Side-Chain Replacements in a Nanobody Against Phosphoglycolate Phosphatase

Target, phosphoglycolate phosphatase from Rhodobacterales (possibly one domain of the protein): MPVDAFLFDKDGTLFDFSETWNTWAADMLAQLSQGDAARAEAMAEAISFDLDQQSFRADSMVIAGTNGEVAAVLAPFVTQMKEAELERFLAQSAASAALSEAVPLADFLDGLLARGKVLGVMTNDAEVSAISQLERSGVLDRFAFVAGFDSGHGAKPDADPLLAFCAAAGVAPERTAMVGDSLHDLIAGAAAGMTRIGVLTGMAEHSDLAPHADVVLPHIGHIPDWLDR
Starting binder, a nanobody of 118 residues: QVQLQESGGGLVQAGGSLRLSCAASGYTIEYFAMGWYRQAPGKEREFVAAILLDGSTYYADSVKGRFTISRDNAKNTVYLQMNSLKPEDTAVYYCAALDVFPSRRTYWGQGTQVTVSS

Predicted starting complex, target first:
């Protein structure tokens, strides 16, 4: 099917969310352990972070938890500050963390625009967060459509926000690709009648995505080659 | 756990003003994106205003120029100053902590009723 438009998920698709989180965790554990290797190991185990791999295990409470919950778990190991101070430290360090682009985004998006493609973003995050992240990456103006859970179109896995993109951009769903890293992206794409492109820059594995995707790519940077097939 | 409590709602005549407050307890709002949403009877909850960590503010087109979001980190409180109120501003107003790291969930207050009479 020819594709005239691409609708991207944000986290795990345009940005490599696991890399951002892994880097943040490695840095904060190094700071909080103050050079005590045994303390660093105990803290990492408490949040299911693998110090050798420098990555979270899939069952980490950090991925699903709040800063307060993470602070409560780590507080027994962090005697240099009170739990409330630890929570503030975690929140501030996370807010300052550099976002890892899945590819050099400006070059990638400009390449698709040069091919005449219409581009959009649909995230289950707040719209203002998406706008802010895309502005900081210098790419907001490449998108004809940016929507969050609060944009008035509903949320994935419903088709409605995807169809809202098509209406706003003047493109047919059957000539549109939904690009995402999770099942709710691909389920929404199927419900909208779109081509479904899975990417591996989120937490899902190939075996999770493949039954629900027309193609699974290592990352969005493979889309131009996929278009030329 | 994030707890948010709105106050300052009530009945006001068209053209009037109200200031809503959202007090957070147990957590520091300085490190969250904070927002105001509203829900009129029979309608879906809609975005009104947000203030991000860097102080940037965003507004729905329907309230731009009339409403101002702000925060006072010392009081752990977010405000919505609502001026030039119209009957169509009538709704329950909700404070929200947006995309709270690491789970990226949104946490909601209980809501406060604003009624604008003609």
């Amino acid at each position: 099917m020819p594709v005239d438009a691409f609708l991207f998920d944000k986290d795990g698709t345009l940005f490599d969310f696991s890399e951002t989180w892994n880097t943040w965790a490695a840095d904060m554990l190094a700071q909080l352990s103050q050079g005590d290797a045994a303390r660093a190991e105990a803290m990492a185990e408490a949040i299911s972070f693998d110090l050798d791999q420098q990555s979270f295990r899939a069952d980490s409470m950090v991925i699903a938890g709040t800063n307060g919950e993470v602070a409560a778990v780590l507080a027994p190991f962090v005697t240099q500050m009170k739990e409330a101070e630890l929570e503030r430290f975690l929140a501030q360090s996370a807010a300052s963390a550099a976002l890892s682009e899945a590819v050099p985004l400006a070059d990638f998006l400009d390449g698709l625009l040069a091919r005449g493609k219409v581009l959009g973003v649909m995230t289950n995050d707040a719209e203002v967060s998406a706008i802010s992240q895309l502005e900081r990456s210098g790419v907001l103006d490449r998108f004809a459509f940016v929507a969050g859970f609060d944009s008035g179109h509903g949320a994935k896995p419903d088709a409605d926000p995807l169809l809202a993109f098509c209406a706003a951009a003047g493109v047919a769903p059957e000539r549109t690709a939904m690009v995402g890293d999770s099942l709710h992206d691909l389920i929404a794409g199927a419900a909208a009648g779109m081509t479904r492109i899975g990417v591996l820059t989120g937490m899902a594995e190939h075996s999770d995505l493949a039954p629900h995707a027309d193609v699974v790519l290592p990352h969005i940077g493979h889309i131009p080659d996929w278009l030329d097939r | 756990q994030v707890q948010l409590q709105e106050s300052g709602g009530g009945l006001v005549q068209a053209g009037g003003s109200l200031r809503l407050s959202c007090a957070a307890s147990g957590y520091t709002i300085e490190y969250f994106a904070m927002g105001w949403y509203r829900q009129a009877p029979g309608k879906e909850r809609e975005f009104v205003a947000a203030i991000l960590l860097d102080g940037s503010t965003y507004y729905a087109d329907s309230v731009k120029g009339r409403f101002t979001i702000s925060r006072d980190n010392a009081k752990n409180t977010v405000y919505l100053q609502m001026n030039s109120l119209k009957p169509e501003d009538t709704a329950v107003y909700y404070c929200a902590a947006l995309d709270v790291f690491p789970s990226r969930r949104t946490y909601w207050g209980q809501g406060t009723q604003v009624t604008v009479s003609s």

Residues are numbered sequentially along each chain, so the nanobody numbers do not follow an antibody numbering scheme. Everything said here about structure and binding comes from computational prediction; nothing has been measured.

In the starting model, the nanobody covers a largely helical surface of the target. CDR3 does much of the work: binder Phe101 lies against target Trp21, Trp24 and Ala94, while binder Pro102 and Ser103 follow the stretch from Val62 to Asn67. CDR1 reaches target Arg88, Ala91 and Gln92. CDR2 rests near target Val128, where binder Tyr58 also hydrogen-bonds to Glu135. In each round below, replacements are made in the best design so far, the baseline.

1. Following the replacement Leu98Ile, at the start of CDR3, the target is expected to be bound much worse than by the baseline, which stays unchanged. In the baseline, binder Leu98 touches target Ala126. With isoleucine, the model no longer settles on a reliable placement, so no new contacts can be read. The two side chains are equally greasy and differ only in shape; the single lost contact does not explain so large a drop.

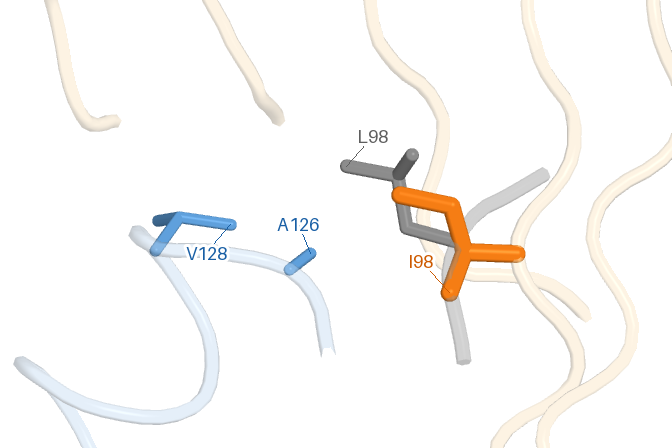
Close-up of Leu98Ile near target Ala126 and Val128, with the old side chain in gray, the new one in orange and the target's residues in blue. These views use one predicted model apiece and draw its polar contacts as dashes; the text follows the consensus of the predictions, so the two can differ.

2. For the binder carrying the replacement Tyr31Asn, in CDR1, association with the target is predicted to be favored over the baseline, and this design becomes the new baseline. Tyr31 lies against target Ala91 and Gln92; Asn31 meets Glu87 and Ala91 instead. The whole binder also shifts: Glu30 now reaches target Arg88, while Asp99 leaves the like-charged Asp125. A small polar side chain probably suits the edge beside charged Glu87, though the shift makes its own share hard to judge.

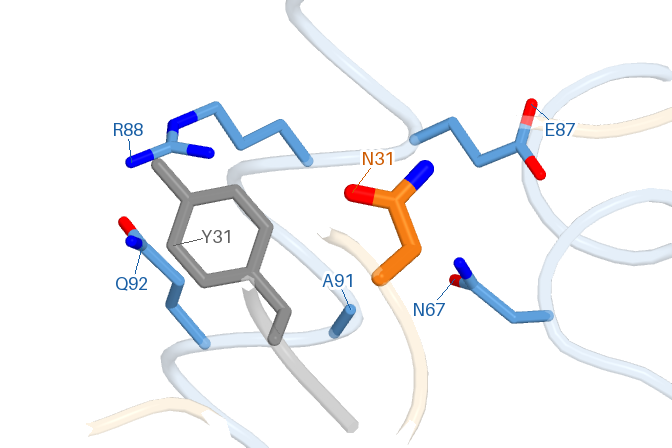
Close-up of Tyr31Asn with target Asn67, Glu87, Arg88, Ala91 and Gln92.

3. The variant with the replacement Ser103Asn, in CDR3, is compared with the baseline, and its predicted binding is judged worse; the baseline stays. Ser103 touches target Ala64, and its side chain hydrogen-bonds to the backbone of Gly65. Asn103 keeps both contacts and adds a backbone-to-backbone hydrogen bond with Ile63, while binder Asn31 loses Glu87. The local contacts therefore do not account for the result, although the extra bulk of asparagine may cost something.

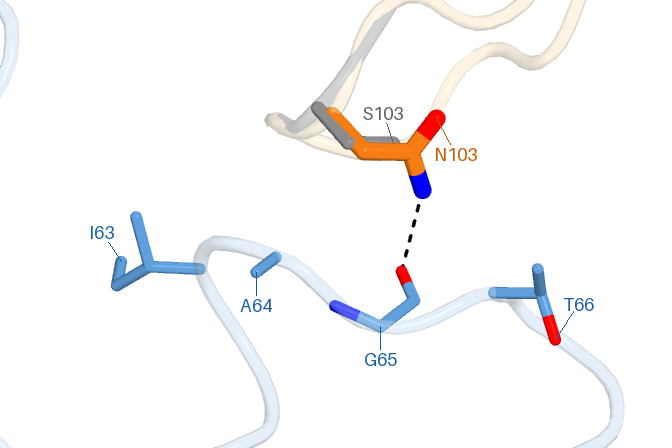
Close-up of Ser103Asn with target Ile63, Ala64, Gly65 and Thr66.

4. The paired replacements Pro102Gly and Arg105Pro, both in CDR3, leave the nanobody a much weaker binder by prediction, and the baseline is kept. Pro102 sits against target Phe17, Trp21 and Ile63, and the Arg105 side chain hydrogen-bonds to the backbone of Ala64 while touching Thr66. In the new, shifted pose, Gly102 only grazes Ser129 and Pro105 only grazes Phe149. Glycine has no side chain with which to fill the greasy spot, and proline cannot replace arginine's polar contact; the pair does not show which loss matters more.

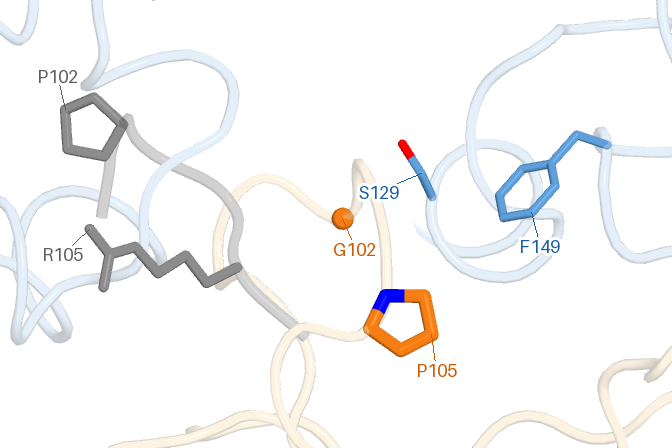
Close-up of Pro102Gly and Arg105Pro with target Ser129 and Phe149, the old binder being laid onto the new pose.

5. Relative to the baseline, the replacement Glu30Asn, in CDR1, makes the modelled interaction with the target weaker, so the baseline does not change. Glu30 forms a salt bridge with target Arg88. Asn30 still touches that arginine and gains a hydrogen bond to it from its own backbone, but asparagine is uncharged and the salt bridge is gone. Losing this charge pairing is the likely reason for the decline.

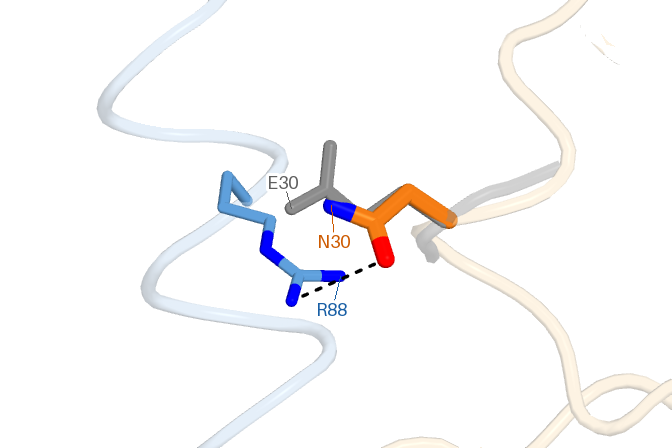
Close-up of Glu30Asn with target Arg88.

6. After the replacement Asn31Met, at the CDR1 position already changed in round 2, the binder is expected to show a large loss in affinity relative to the baseline, which remains in place. Asn31 touches target Glu87 and Ala91; Met31 keeps only Ala91. Farther away, binder Tyr58 loses Ile131 and Ser103 loses Ala64. A greasy side chain is probably a poor partner for the charged surface at Glu87, although that alone may not explain the size of the drop.

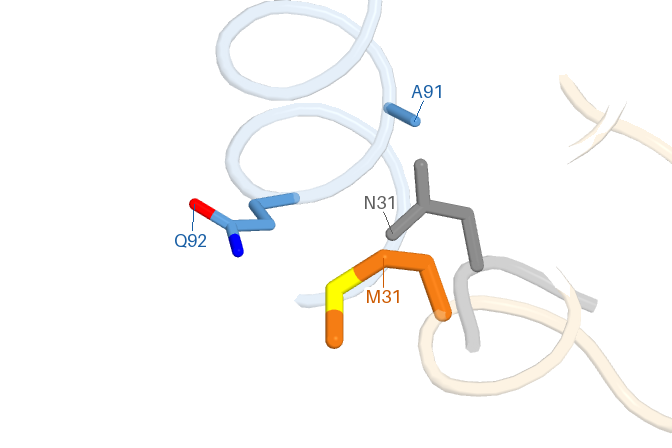
Close-up of Asn31Met with target Ala91 and Gln92, the old binder being laid onto the new pose.

7. Following the replacement Phe101Asp, in CDR3, the target is expected to be bound much worse than by the baseline, which stands. Phe101 is surrounded by target Trp24, Thr66, Asn67, Val70, Leu90 and Ala94. With aspartate there, the model gives no placement that can be trusted. A small, charged side chain is likely to be a poor substitute for an aromatic ring in such a mostly greasy pocket.

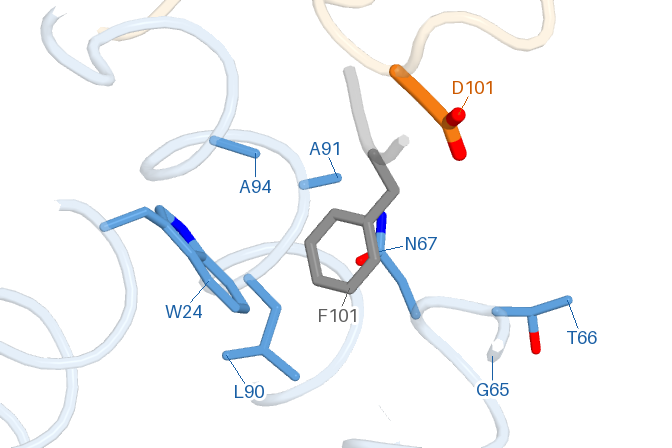
Close-up of Phe101Asp with target Trp24, Gly65, Thr66, Asn67, Leu90, Ala91 and Ala94.

8. For the binder carrying the replacement Val100Pro, in CDR3, association with the target is predicted to be favored over the baseline, and the variant takes over as the new baseline. Val100 touches target Ala91 and Ala95; Pro100 touches both and adds Ala94. Nearby, the Asp99 side chain now meets Thr66 and hydrogen-bonds to the backbone of Asn67, and Phe101 reaches Val62. Proline's rigidity may help hold the loop in a shape that favors these contacts.

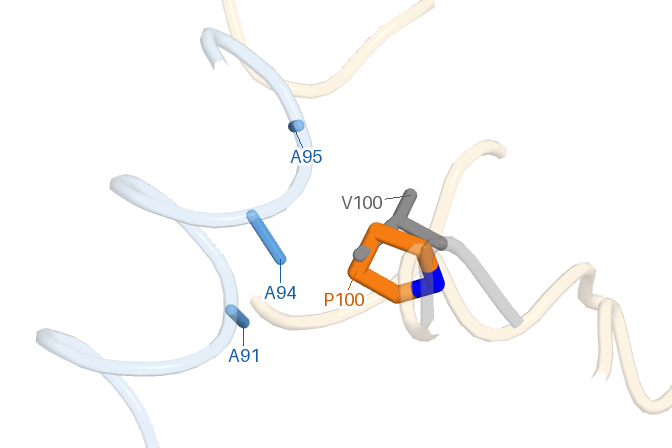
Close-up of Val100Pro with target Ala91, Ala94 and Ala95.

9. The variant with the paired replacements Arg105Lys and Tyr107Lys, both in CDR3, is compared with the baseline, and its predicted binding is judged much worse; the baseline carries on. Arg105 starts with a side-chain hydrogen bond to the backbone of target Ala64 and contact with Thr66, whereas Lys105 holds nothing steadily. Position 107 grazes Thr66 before and after. Asp99 also loses its contacts with Thr66 and Asn67. Lysine keeps arginine's positive charge, so charge alone seems insufficient at 105, but the pairing leaves each replacement's share unknown.

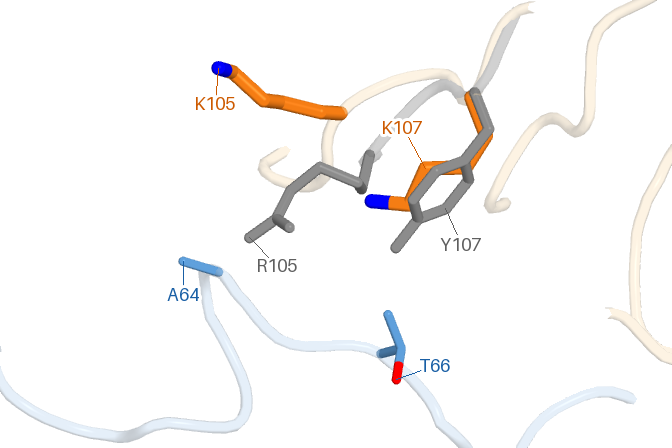
Close-up of Arg105Lys and Tyr107Lys with target Ala64 and Thr66.

10. The replacement Tyr27Phe, in CDR1, leaves the nanobody an equally good binder by prediction, and the existing baseline is retained. Neither side chain makes a steady contact with the target. The change removes only a hydroxyl group, and since that group has no partner on the target, there is little for the interface to lose.

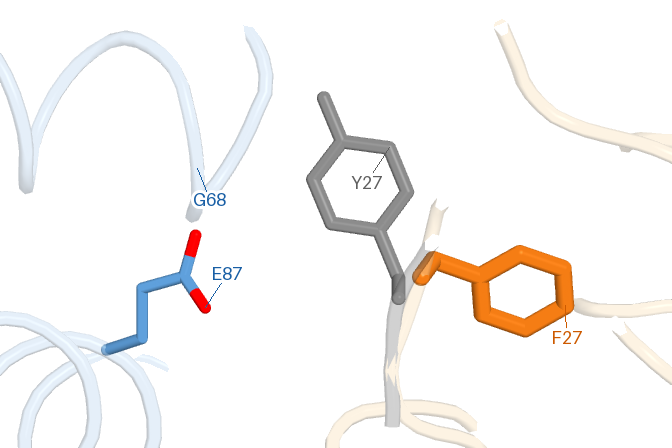
Close-up of Tyr27Phe with target Gly68 and Glu87.

11. Relative to the baseline, the replacement Asp99Asn, in CDR3, makes the modelled interaction with the target much weaker, and the baseline holds. Asp99 touches target Thr66 and its side chain hydrogen-bonds to the backbone of Asn67. Asparagine is nearly the same size but uncharged, and with it the model finds no dependable placement. The negative charge thus appears to matter, though the contacts do not show why its loss costs so much.

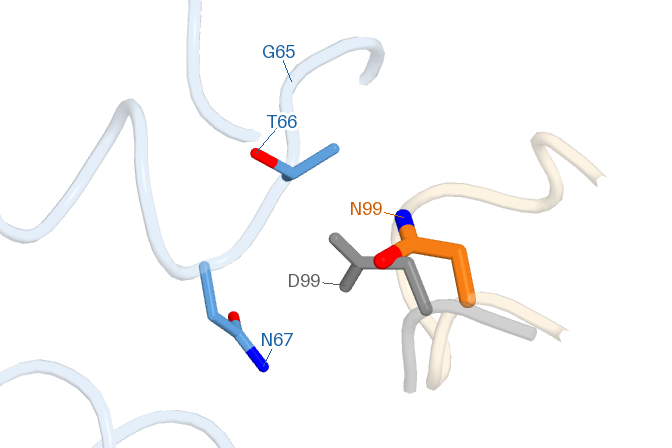
Close-up of Asp99Asn with target Gly65, Thr66 and Asn67.

12. After the paired replacements Ala33Tyr, in CDR1, and Leu52Ile, in CDR2, the binder is expected to show a gain in affinity over the baseline, and it becomes the baseline in turn. Ala33 has no steady contact, whereas Tyr33 lies against target Ala95, Val128 and Ser129. Leu52 touches Val128, while Ile52 only grazes Val128 and Ser132. The large aromatic ring at 33 is the more obvious source of new contact, but the two replacements are not tested apart.

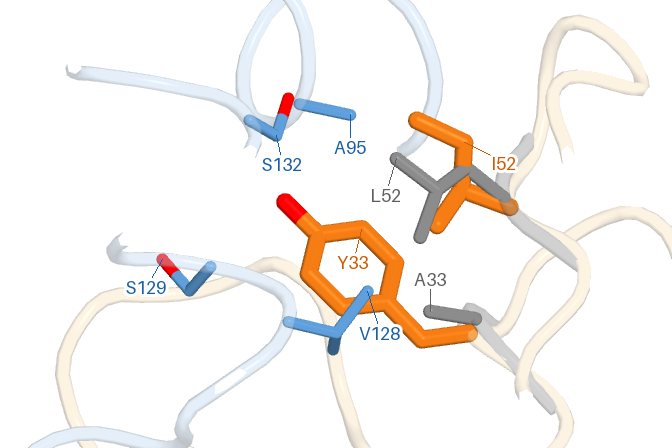
Close-up of Ala33Tyr and Leu52Ile with target Ala95, Val128, Ser129 and Ser132.

13. Following the replacement Phe101Tyr, in CDR3, the target is expected to be bound much worse than by the baseline, which is unchanged. Tyr101 keeps target Thr66, Asn67, Val70, Leu90 and Ala94 but loses Trp24 and Val62. Elsewhere, Asp99 loses Thr66 and Asn67. The ring is still there, so the added polar hydroxyl is the likely problem in this mostly greasy pocket.

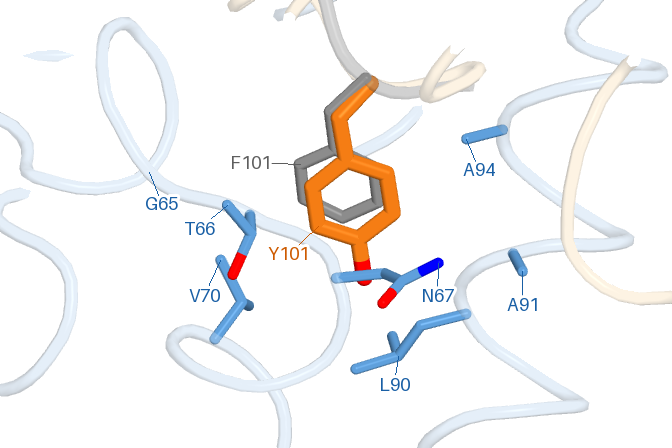
Close-up of Phe101Tyr with target Gly65, Thr66, Asn67, Val70, Leu90, Ala91 and Ala94.

14. For the binder carrying the paired replacements Tyr33Asp, in CDR1, and Tyr58Pro, in CDR2, association with the target is predicted to be disfavored relative to the baseline, which is kept. Tyr33 touches target Ala95, Val128 and Ser129; Asp33 touches nothing steadily. Tyr58 meets Val128, Ile131 and Ser132 and hydrogen-bonds to Glu135; Pro58 keeps only Val128. Both positions lose an aromatic ring and its contacts, so the decline cannot be assigned to either one.

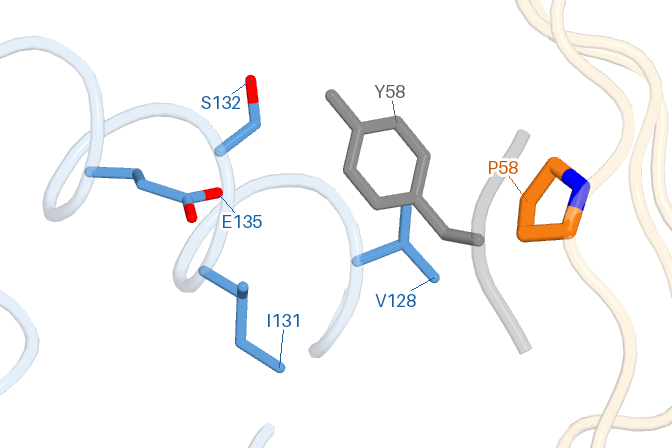
Close-up of Tyr58Pro with target Val128, Ile131, Ser132 and Glu135.

15. The variant with the replacement Pro102Trp, in CDR3, is compared with the baseline, and its predicted binding is judged much worse, so the baseline stays. Trp102 keeps Pro102's contacts with target Phe17, Trp21 and Ile63 and adds Phe56. Neighboring Ser103, however, loses its backbone-to-backbone hydrogen bond with Ile63. The much larger side chain may disturb the loop around it, which would offset the added aromatic contact.

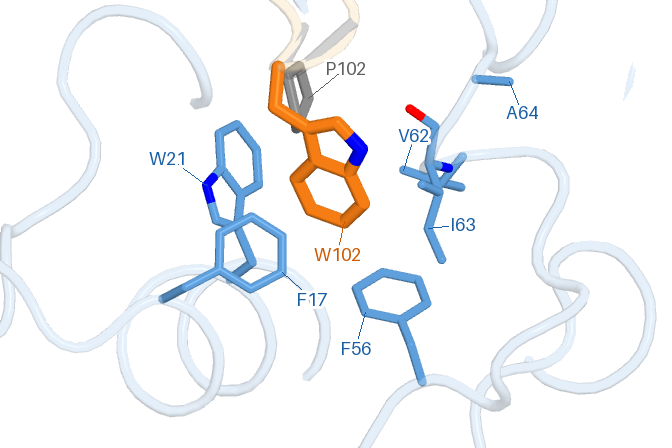
Close-up of Pro102Trp with target Phe17, Trp21, Phe56, Val62, Ile63 and Ala64.

The best design is therefore the one from round 12, carrying Tyr31Asn, Ala33Tyr, Leu52Ile and Val100Pro. It is predicted to bind far better than the starting nanobody, and its modelled interface is confident.

Final binder: QVQLQESGGGLVQAGGSLRLSCAASGYTIENFYMGWYRQAPGKEREFVAAIILDGSTYYADSVKGRFTISRDNAKNTVYLQMNSLKPEDTAVYYCAALDPFPSRRTYWGQGTQVTVSS

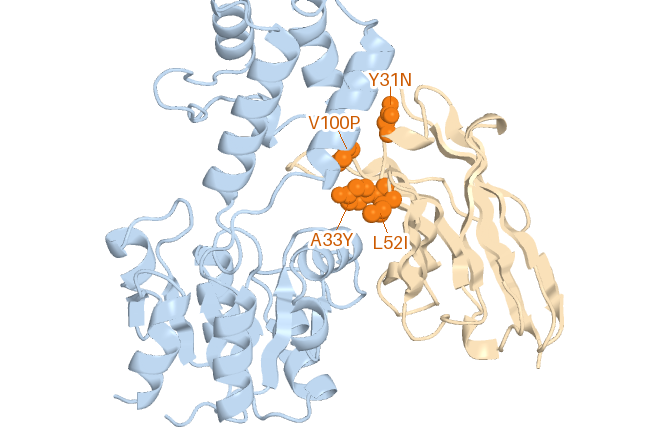
The whole final complex, with the target in pale blue, the binder in pale orange and the side chains that differ from the start as orange spheres.

What this target wants from a binder

The predictions favor a CDR3 that carries the center of the interface. Position 101 needs phenylalanine for the pocket lined by target Trp24, Val62, Val70 and Leu90; both a charge and an added hydroxyl are heavily disfavored. Beside it, position 99 favors aspartate over asparagine, and position 100 favors proline over valine. Position 102 favors proline, since tryptophan fares much worse; glycine also fails, but only alongside a change at 105. Serine is preferred to asparagine at 103, and leucine to isoleucine at 98. Arginine looks valuable at 105, though both tests there include a second replacement.

In CDR1, the predictions favor a negative charge at position 30 to pair with target Arg88, and a small polar asparagine at 31, near Glu87, rather than tyrosine or methionine. Position 27 tolerates either tyrosine or phenylalanine. Tyrosines at 33 and 58 suit the surface around target Val128, but the evidence for each comes from paired replacements, as does that for isoleucine at 52.

What to avoid, on these predictions, is polarity or charge in the Phe101 pocket, the loss of charge at positions 30 and 99, and extra bulk at 102. Added contacts alone are no guarantee: the tryptophan at 102 gains one and is still predicted to bind much worse.